Mutating an antibody Fv against Gp85

The starting design was an antibody Fv that sat across strands of Ormenosvirus Gp85 and an adjoining loop, using all three VH CDRs together with CDR-L1 and CDR-L3.

Target sequence: MVFQHGDVYHYQQYKGFINWVGKEYITLCIRQTLKEDRLQLDSKSKYVQVNVCIFPQNWDKLIKSNETLSDIFP

Starting design: VH: QVQLVQSGAEVKKPGASVKVSCKASGYTFTDYDINWVRQAPGQGLEWMGLIMFQLGQKNYAQKLQGRVTMTTDTSTSTAYMELRSLRSDDTAVYYCARMGIGQTLAYWGQGTLVTVSS VL: DIQMTQSPSSLSASVGDRVTITCKASQNIYKDLGWYQQKPGKAPKRLIYSASNLASGVPSRFSGSGSGTEFTLTISNLQPEDFATYYCQQSWDFTSTFGQGTKLEIK

Predicted structure:
């Protein structure tokens, strides 16, 4: 199974995009929202994200979606 | 086969508390979130809250903050909902429901009637 | 909380009709919208997940559409067993909100 950043998957009740691909696990971003204007002055990111780590024994439970990242989150 | 079996009907007086149980079977209990939904007689569905196992978090409906507590016992695959300071308008059928794909409520318990009367 | 406004609150229809029920969200919920059918004395039954996906065992005469803030449940070729109350449910913000329901009655 080959994961690429931004690809959208279903996992359990969640739907999200691949946010990071590592040797020991991947992260699925299951919610992403824009920070309020005053918080956007943080130079690192304009988003608040909620991520779930998914380890290799559970990768077969991921179901790929044809949706794009912009279809599901800002 | 997924099943959610709830505790039996209860009759309470105003000011009391009620604790409803929901025993899950047929799946790995901590894989999917458990929700509580109630329905007053002749009324629509009202979401009360959920326990999110993956995030280790609970969210309650704003209207019920401070009166509701949701807990689990993973050794018995049982979820609990406790509602305190009962009022007559808390009379309802209380459902537990398991989430599934798309964060929708895939499986429902049979419901527990709670009657609050003076 | 995200508010869900469902319309109409009730409608009457005949067997064989096509009916449409609408749900509007108070903010963008993308496609995090479910539809449920409930008959008197029974727990609700899921019909649609993610706005447009038919749940297992649900007849194909049910369909869902929409994204963002406006969503539609359509029942084609209405059958006697379809007379029930229907609810939409949003789940975007790790909370849920139901619409107030639509009672579908036989004409």
């Amino acid at each position: 199974m080959v994961f690429q950043h931004g690809d959208v998957y279903h996992y359990q009740q969640y739907k999200g995009f691949i946010n990071w691909v590592g040797k020991e696990y991947i992260t699925l971003c299951i919610r992403q929202t824009l920070k309020e204007d005053r918080l956007q002055l943080d130079s690192k990111s304009k988003y608040v994200q909620v991520n779930v780590c998914i380890f290799p024994q559970n990768w077969d439970k991921l179901i790929k979606s044809n949706e794009t990242l912009s279809d599901i989150f800002p | 086969q997924v099943q959610l079996v709830q505790s039996g009907a209860e009759v309470k007086k105003p000011g009391a508390s009620v604790k409803v149980s929901c025993k899950a079977s047929g799946y790995t209990f901590t894989d999917y979130d458990i929700n509580w939904v109630r329905q007053a007689p002749g009324q629509g569905l009202e979401w009360m809250g959920l326990i999110m196992f993956q995030l280790g978090q609970k969210n309650y409906a704003q209207k019920l903050q401070g009166r509701v507590t949701m807990t689990t016992d993973t050794s018995t695959s049982t979820a609990y909902m406790e509602l305190r300071s009962l009022r007559s308008d808390d009379t309802a059928v209380y459902y537990c429901a398991r989430m599934g794909i798309g964060q929708t409520l895939a499986y429902w318990g049979q419901g527990t009637l709670v009657t609050v009367s003076s | 909380d995200i508010q869900m406004t469902q319309s109409p609150s009730s409608l009457s229809a005949s067997v064989g009709d096509r009916v449409t029920i609408t749900c509007k969200a108070s903010q963008n919920i993308y496609k995090d919208l479910g539809w449920y059918q409930q008959k008197p004395g029974k727990a609700p039954k899921r019909l649609i997940y993610s706005a447009s996906n038919l749940a297992s065992g649900v007849p194909s005469r049910f369909s869902g559409s929409g994204s963002g803030t406006e969503f539609t449940l359509t029942i084609s070729n209405l059958q006697p067993e379809d007379f029930a109350t229907y609810y939409c449910q949003q789940s975007w913000d790790f909370t849920s909100t139901f619409g107030q329901g639509t009672k579908l009655e036989i004409k």

Numbering is sequential along each chain, rather than by an antibody scheme. Binder residues are marked VH or VL, and unmarked residues are the target's. VH gathered around Gln12 and Gln13, with VH Gln103 pairing backbone to backbone with Gln13. VL surrounded Arg31, which formed a salt bridge with VL Asp32 and lay against VL Trp92 and VL Phe94.

All structures here were predicted, and the binding outcomes were computed from them rather than measured. Each step was made on, and compared with, the best design so far, called the reference.

1. Following VH Leu55 to Tyr in CDR-H2, the Fv was predicted to bind more weakly, and the mutation was dropped. The leucine had rested on Ile30 and Val50. Tyrosine kept Val50 and hydrogen-bonded to the Asn51 backbone but lost Ile30, while VL Trp92 came off Phe73. The new bond apparently did not repay the lost packing.

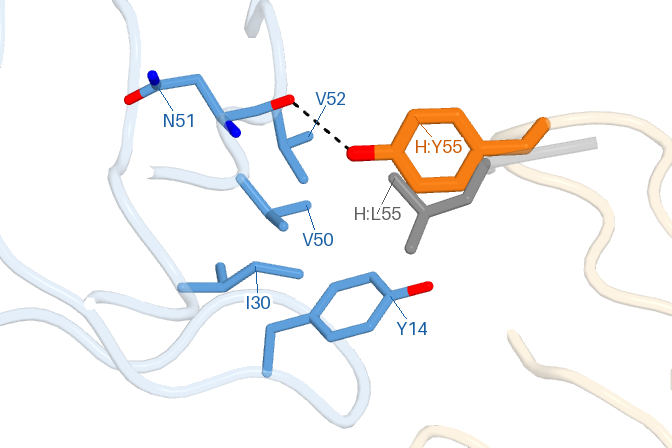
VH Leu55 to Tyr, with the old side chain gray, the new one orange, and target residues including Ile30, Val50 and Asn51 blue. The close-ups each come from a single predicted structure, whose polar contacts are dashed; the text counts only contacts that most of the models share.

2. Taken together, VH Asp31 to Tyr and VH Asp33 to Glu in CDR-H1 appeared to disfavor predicted binding severely, and neither was kept. VH Asp33 had hydrogen-bonded to Gln13, whereas VH Asp31 only grazed Gln12, Gln13 and Lys61. The mutant could not be placed reliably on the target, and the two effects could not be separated.

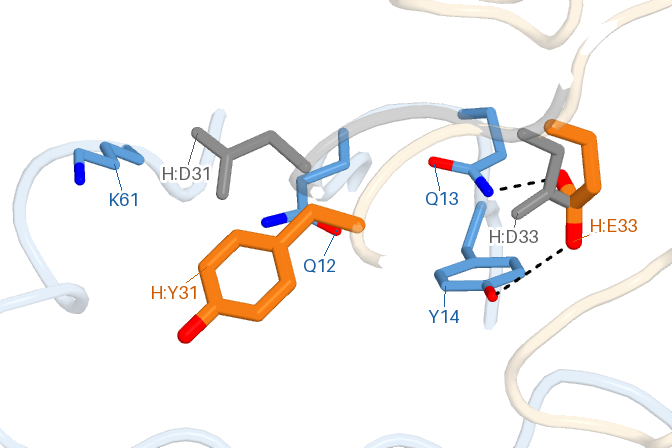
VH Asp31 to Tyr and VH Asp33 to Glu, with target Gln12, Gln13, Tyr14 and Lys61.

3. VL Phe94 to Tyr in CDR-L3 left the reference as the better predicted binder. Phenylalanine had lain against Ile30, Arg31 and Val50. Tyrosine hydrogen-bonded to the Ile30 backbone but packed only against Arg31, and VL Trp92 lost its hold on Arg31 and Phe73. Accommodating the hydroxyl may have displaced the loop.

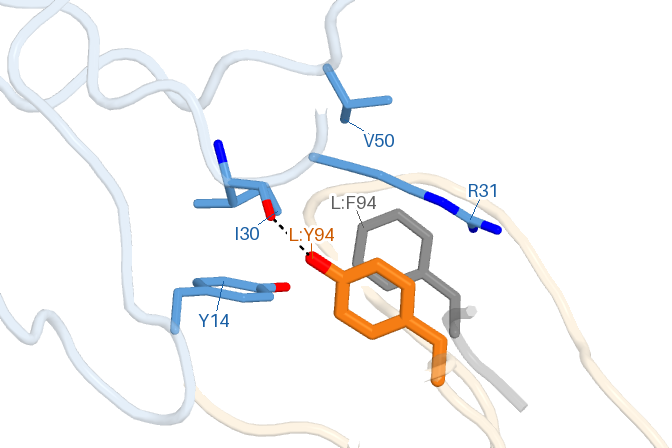
VL Phe94 to Tyr, with target Ile30, Arg31 and Val50.

4. My reading of the models was that VL Tyr30 to Phe in CDR-L1, with VL Phe94 to Ser, weakened binding, so the reference stood. The ring at VL 30 moved from Ile72, Phe73 and Pro74 to Asp71, and the serine found no stable partner. VL Trp92 again disengaged, although VL Asp32 gained a salt bridge to Lys15. Lost hydrophobic packing at either site could have been responsible.

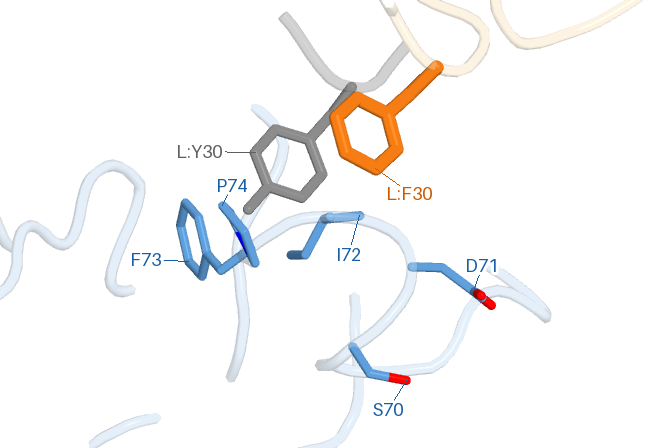
VL Tyr30 to Phe, with target Asp71, Ile72, Phe73 and Pro74.

5. Following VL Ser91 to His in CDR-L3, modelled binding was stronger, and this design became the reference. Histidine, like serine, only brushed Arg31, but VH Gln103 gained packing against Tyr14. The local contacts did not explain the improvement, which may have been indirect.

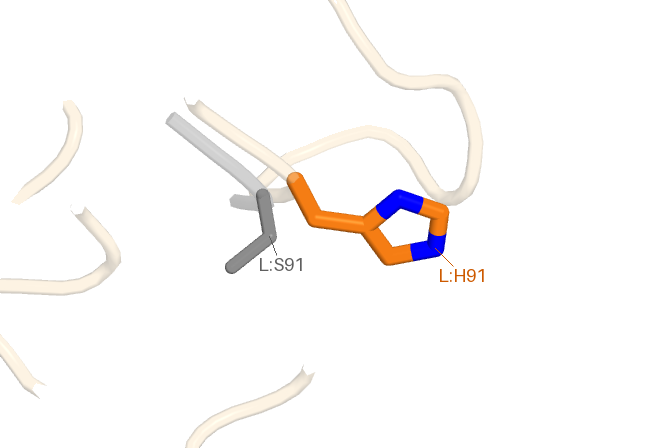
VL Ser91 to His, with no target residue near enough to be drawn.

6. As a pair, VH Asp33 to His and VL Trp92 to Asn appeared to disfavor computed binding greatly, and both were discarded. The aspartate had hydrogen-bonded to Gln13 and Tyr14, while the tryptophan had covered Arg31 and Phe73. No dependable complex emerged to show which replacement mattered more.

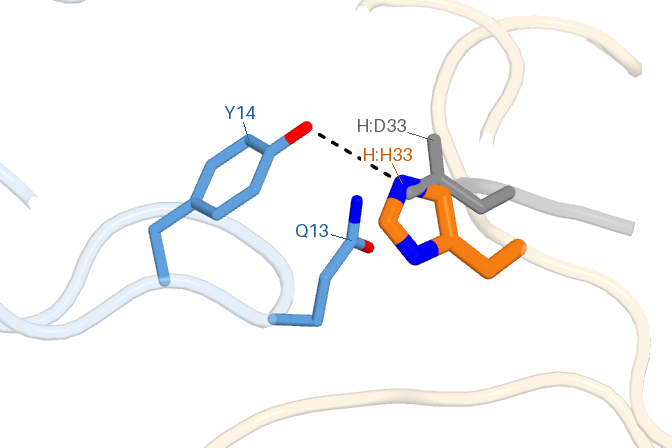
VH Asp33 to His, with target Gln13 and Tyr14.

7. With VH Tyr32 to Glu in CDR-H1 and VL Tyr30 to Lys, the reference remained by far the better predicted binder. The tyrosines had leaned on Gln12 and Pro74, respectively. Exchanging both rings for flexible, charged side chains plausibly removed useful packing, but the mutant's placement was too uncertain to tell.

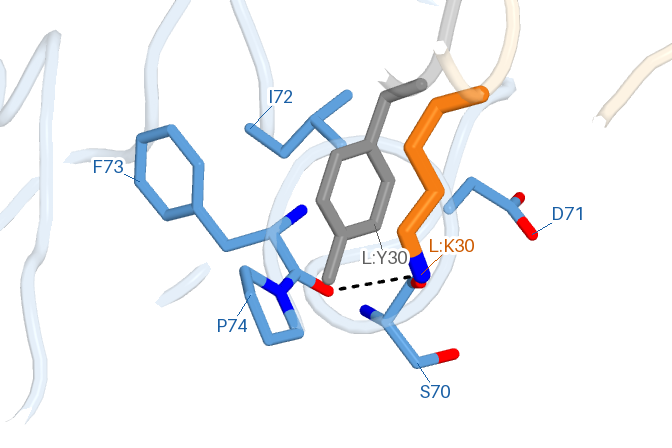
VL Tyr30 to Lys, with the target stretch from Ser70 to Pro74.

8. I took the prediction for VL Trp92 to Tyr to mean weaker binding, and it was not retained. Tryptophan had packed against Arg31 and Phe73 and made a backbone hydrogen bond to Arg31, whereas tyrosine merely skimmed Thr33. Arg31 switched its salt bridge from VL Asp32 to VL Asp93. The smaller ring seemed unable to preserve the arrangement around the arginine.

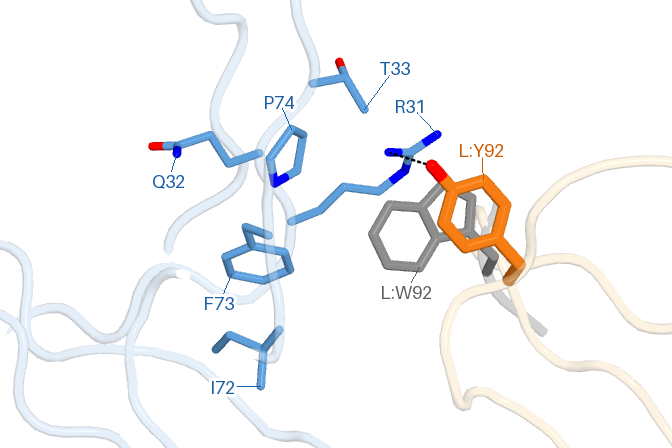
VL Trp92 to Tyr, with target Arg31, Thr33 and Phe73.

9. After VH Gln103 to Glu in CDR-H3, the Fv was predicted to bind more strongly and became the reference. Glutamate kept the backbone pairing with Gln13 and the packing against Gln13 and Tyr14, and added a salt bridge to Arg31. The likely benefit was a complementary charge with almost no change in shape.

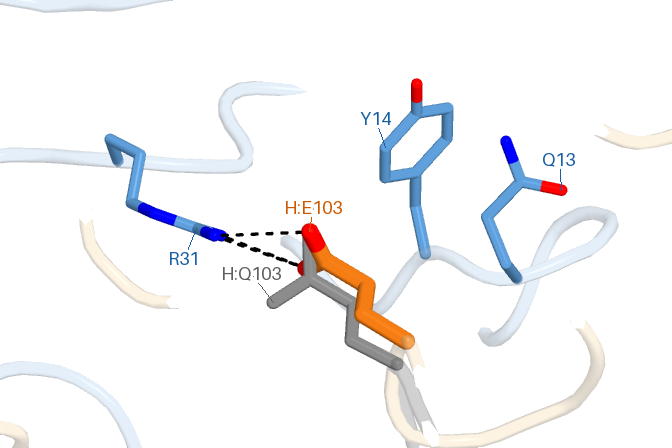
VH Gln103 to Glu, with target Gln13, Tyr14 and Arg31.

10. Taken together, VL Tyr30 to Leu and VL Asp32 to Gln in CDR-L1 appeared to favor modelled binding, and both were carried forward. Leucine met Phe73 where tyrosine had met Pro74, and glutamine gave up the salt bridge to Arg31, perhaps affordable now that VH Glu103 supplied one. VL Trp92 gained Thr33, VH Gln54 moved from Gln12 to Val52 and the Cys53 backbone, and VH Leu55 left Val50. Neither mutation could be credited alone.

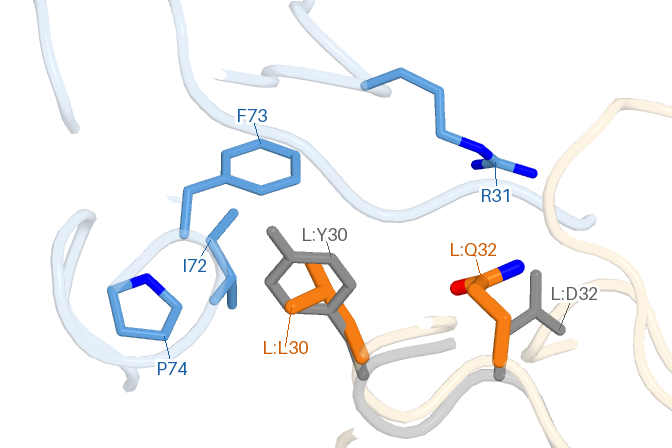
VL Tyr30 to Leu and VL Asp32 to Gln, with target Arg31, Phe73 and Pro74.

11. VH Gly102 to Leu in CDR-H3 left the reference ahead in predicted binding. The backbone bond to Gln13 survived and leucine reached Lys15, but VH Asp33 lost its packing against Gln13. VH Asp31 also lost its backbone bond to Gln12, and VH Gln54 swung from Cys53 back to Gln12. The added bulk probably disturbed the neighboring loops.

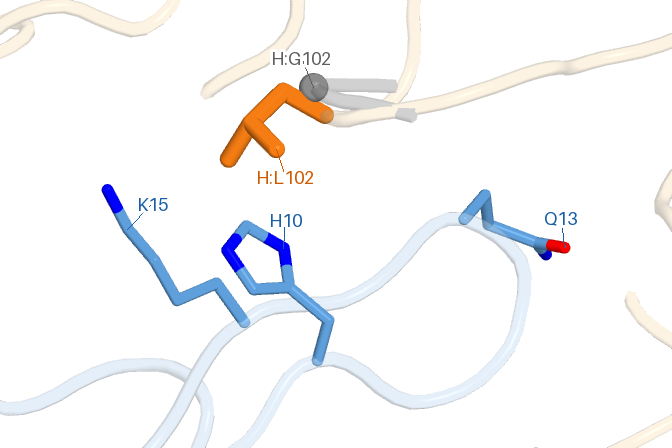
VH Gly102 to Leu, with target His10, Gln13 and Lys15.

12. My estimate from the models was that VL Gln32 to Ile left binding about unchanged, so glutamine stayed. Isoleucine packed against Arg31, which glutamine had scarcely reached, but this extra nonpolar contact seemed to count for little.

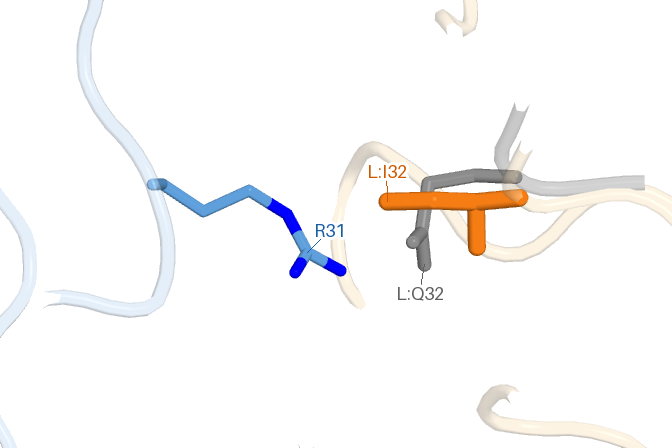
VL Gln32 to Ile, with target Arg31.

13. Following VH Glu103 to Phe, computed binding was far weaker, and glutamate was kept. Phenylalanine preserved the backbone bond and the packing against Gln13 and Tyr14, but not the salt bridge to Arg31. Among other shifts, VH Asp31 lost Lys61 and VH Gln54 lost Tyr14 and Val52. With VL Asp32 already gone, leaving Arg31 without an acidic partner was probably costly, and the ring's bulk may have contributed.

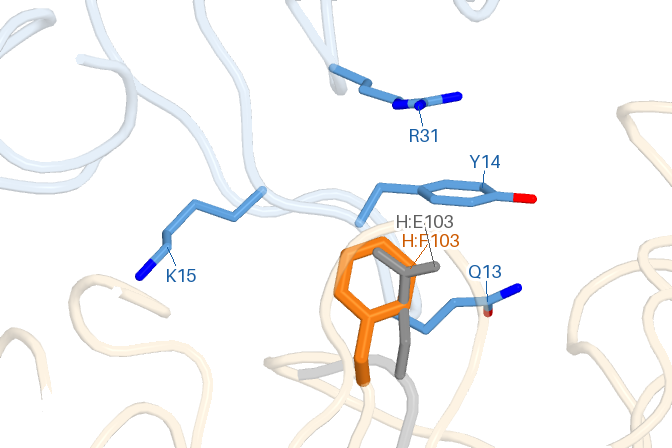
VH Glu103 to Phe, with target Gln13, Tyr14 and Arg31.

14. On its own, VH Gln54 to Glu in CDR-H2 appeared neutral for predicted binding and was not adopted. Glutamate stayed against Tyr14 and Val52, added Tyr11, and hydrogen-bonded to Gln12 instead of the Cys53 backbone. It looked like an even trade.

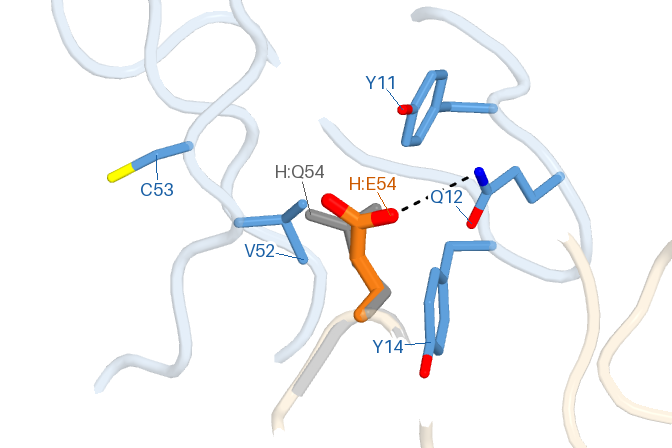
VH Gln54 to Glu, with target Tyr11, Gln12, Tyr14, Val52 and Cys53.

15. With VH Ile101 to Tyr in CDR-H3, the reference was roughly matched in modelled binding and stayed in place. Both side chains rested on His10, suggesting that an aliphatic or an aromatic surface could serve there.

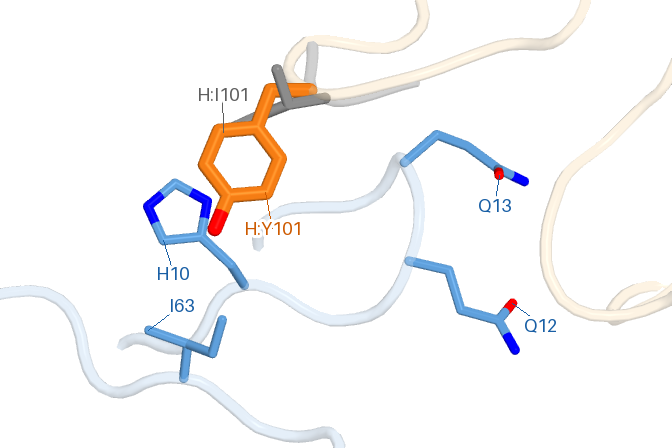
VH Ile101 to Tyr, with target His10, Gln12, Gln13 and Ile63.

16. I judged from the prediction that VH Tyr32 to Trp left binding much the same, and tyrosine remained. Either ring lay against Gln12 and Gln13, and the larger one found no additional partner.

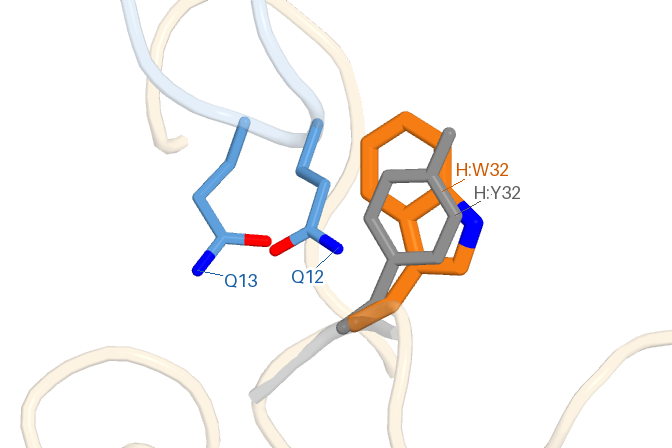
VH Tyr32 to Trp, with target Gln12 and Gln13.

17. Following VH Asp31 to Ser, the Fv was expected to bind about as strongly as before, and the reference was unchanged. Serine kept the backbone hydrogen bond to Gln12 but lost the salt bridge to Lys61, which therefore seemed dispensable.

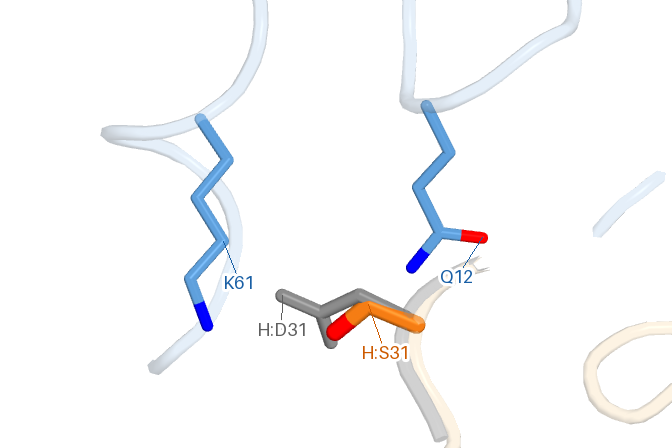
VH Asp31 to Ser, with target Gln12 and Lys61.

The best design was the one from step 10, carrying VH Gln103 to Glu, VL Tyr30 to Leu, VL Asp32 to Gln and VL Ser91 to His. It was predicted to bind far better than the starting Fv. Its interface was confidently modelled and included a backbone hydrogen bond between VL His91 and Arg31.

Final design: VH: QVQLVQSGAEVKKPGASVKVSCKASGYTFTDYDINWVRQAPGQGLEWMGLIMFQLGQKNYAQKLQGRVTMTTDTSTSTAYMELRSLRSDDTAVYYCARMGIGETLAYWGQGTLVTVSS VL: DIQMTQSPSSLSASVGDRVTITCKASQNILKQLGWYQQKPGKAPKRLIYSASNLASGVPSRFSGSGSGTEFTLTISNLQPEDFATYYCQQHWDFTSTFGQGTKLEIK

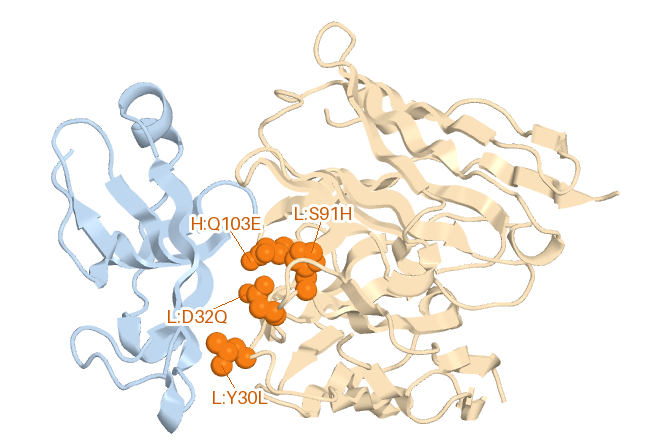
The final complex, with the target pale blue, the binder pale orange and the side chains that differ from the start as orange spheres.

Overall, the predictions favored a binder that held both the Gln12–Gln13 loop and Arg31. At the loop, they favored backbone pairing from VH Gly102 and VH Glu103, a ring at VH 32, and probably the hydrogen-bonding VH Asp33, although that residue was never mutated alone. At Arg31, they favored a carboxylate at VH 103, histidine at VL 91, and the broad aromatic faces of VL Trp92 and VL Phe94, the latter also covering Ile30 and Val50. VL Leu30 and VL Gln32 were favored as a pair.

There was room for serine at VH 31, tryptophan at VH 32, glutamate at VH 54, tyrosine at VH 101 and isoleucine at VL 32. The predictions argued against bulk at VH 102, phenylalanine at VH 103, and tyrosine at VH 55, VL 92 or VL 94, all of which cost contacts elsewhere in the interface.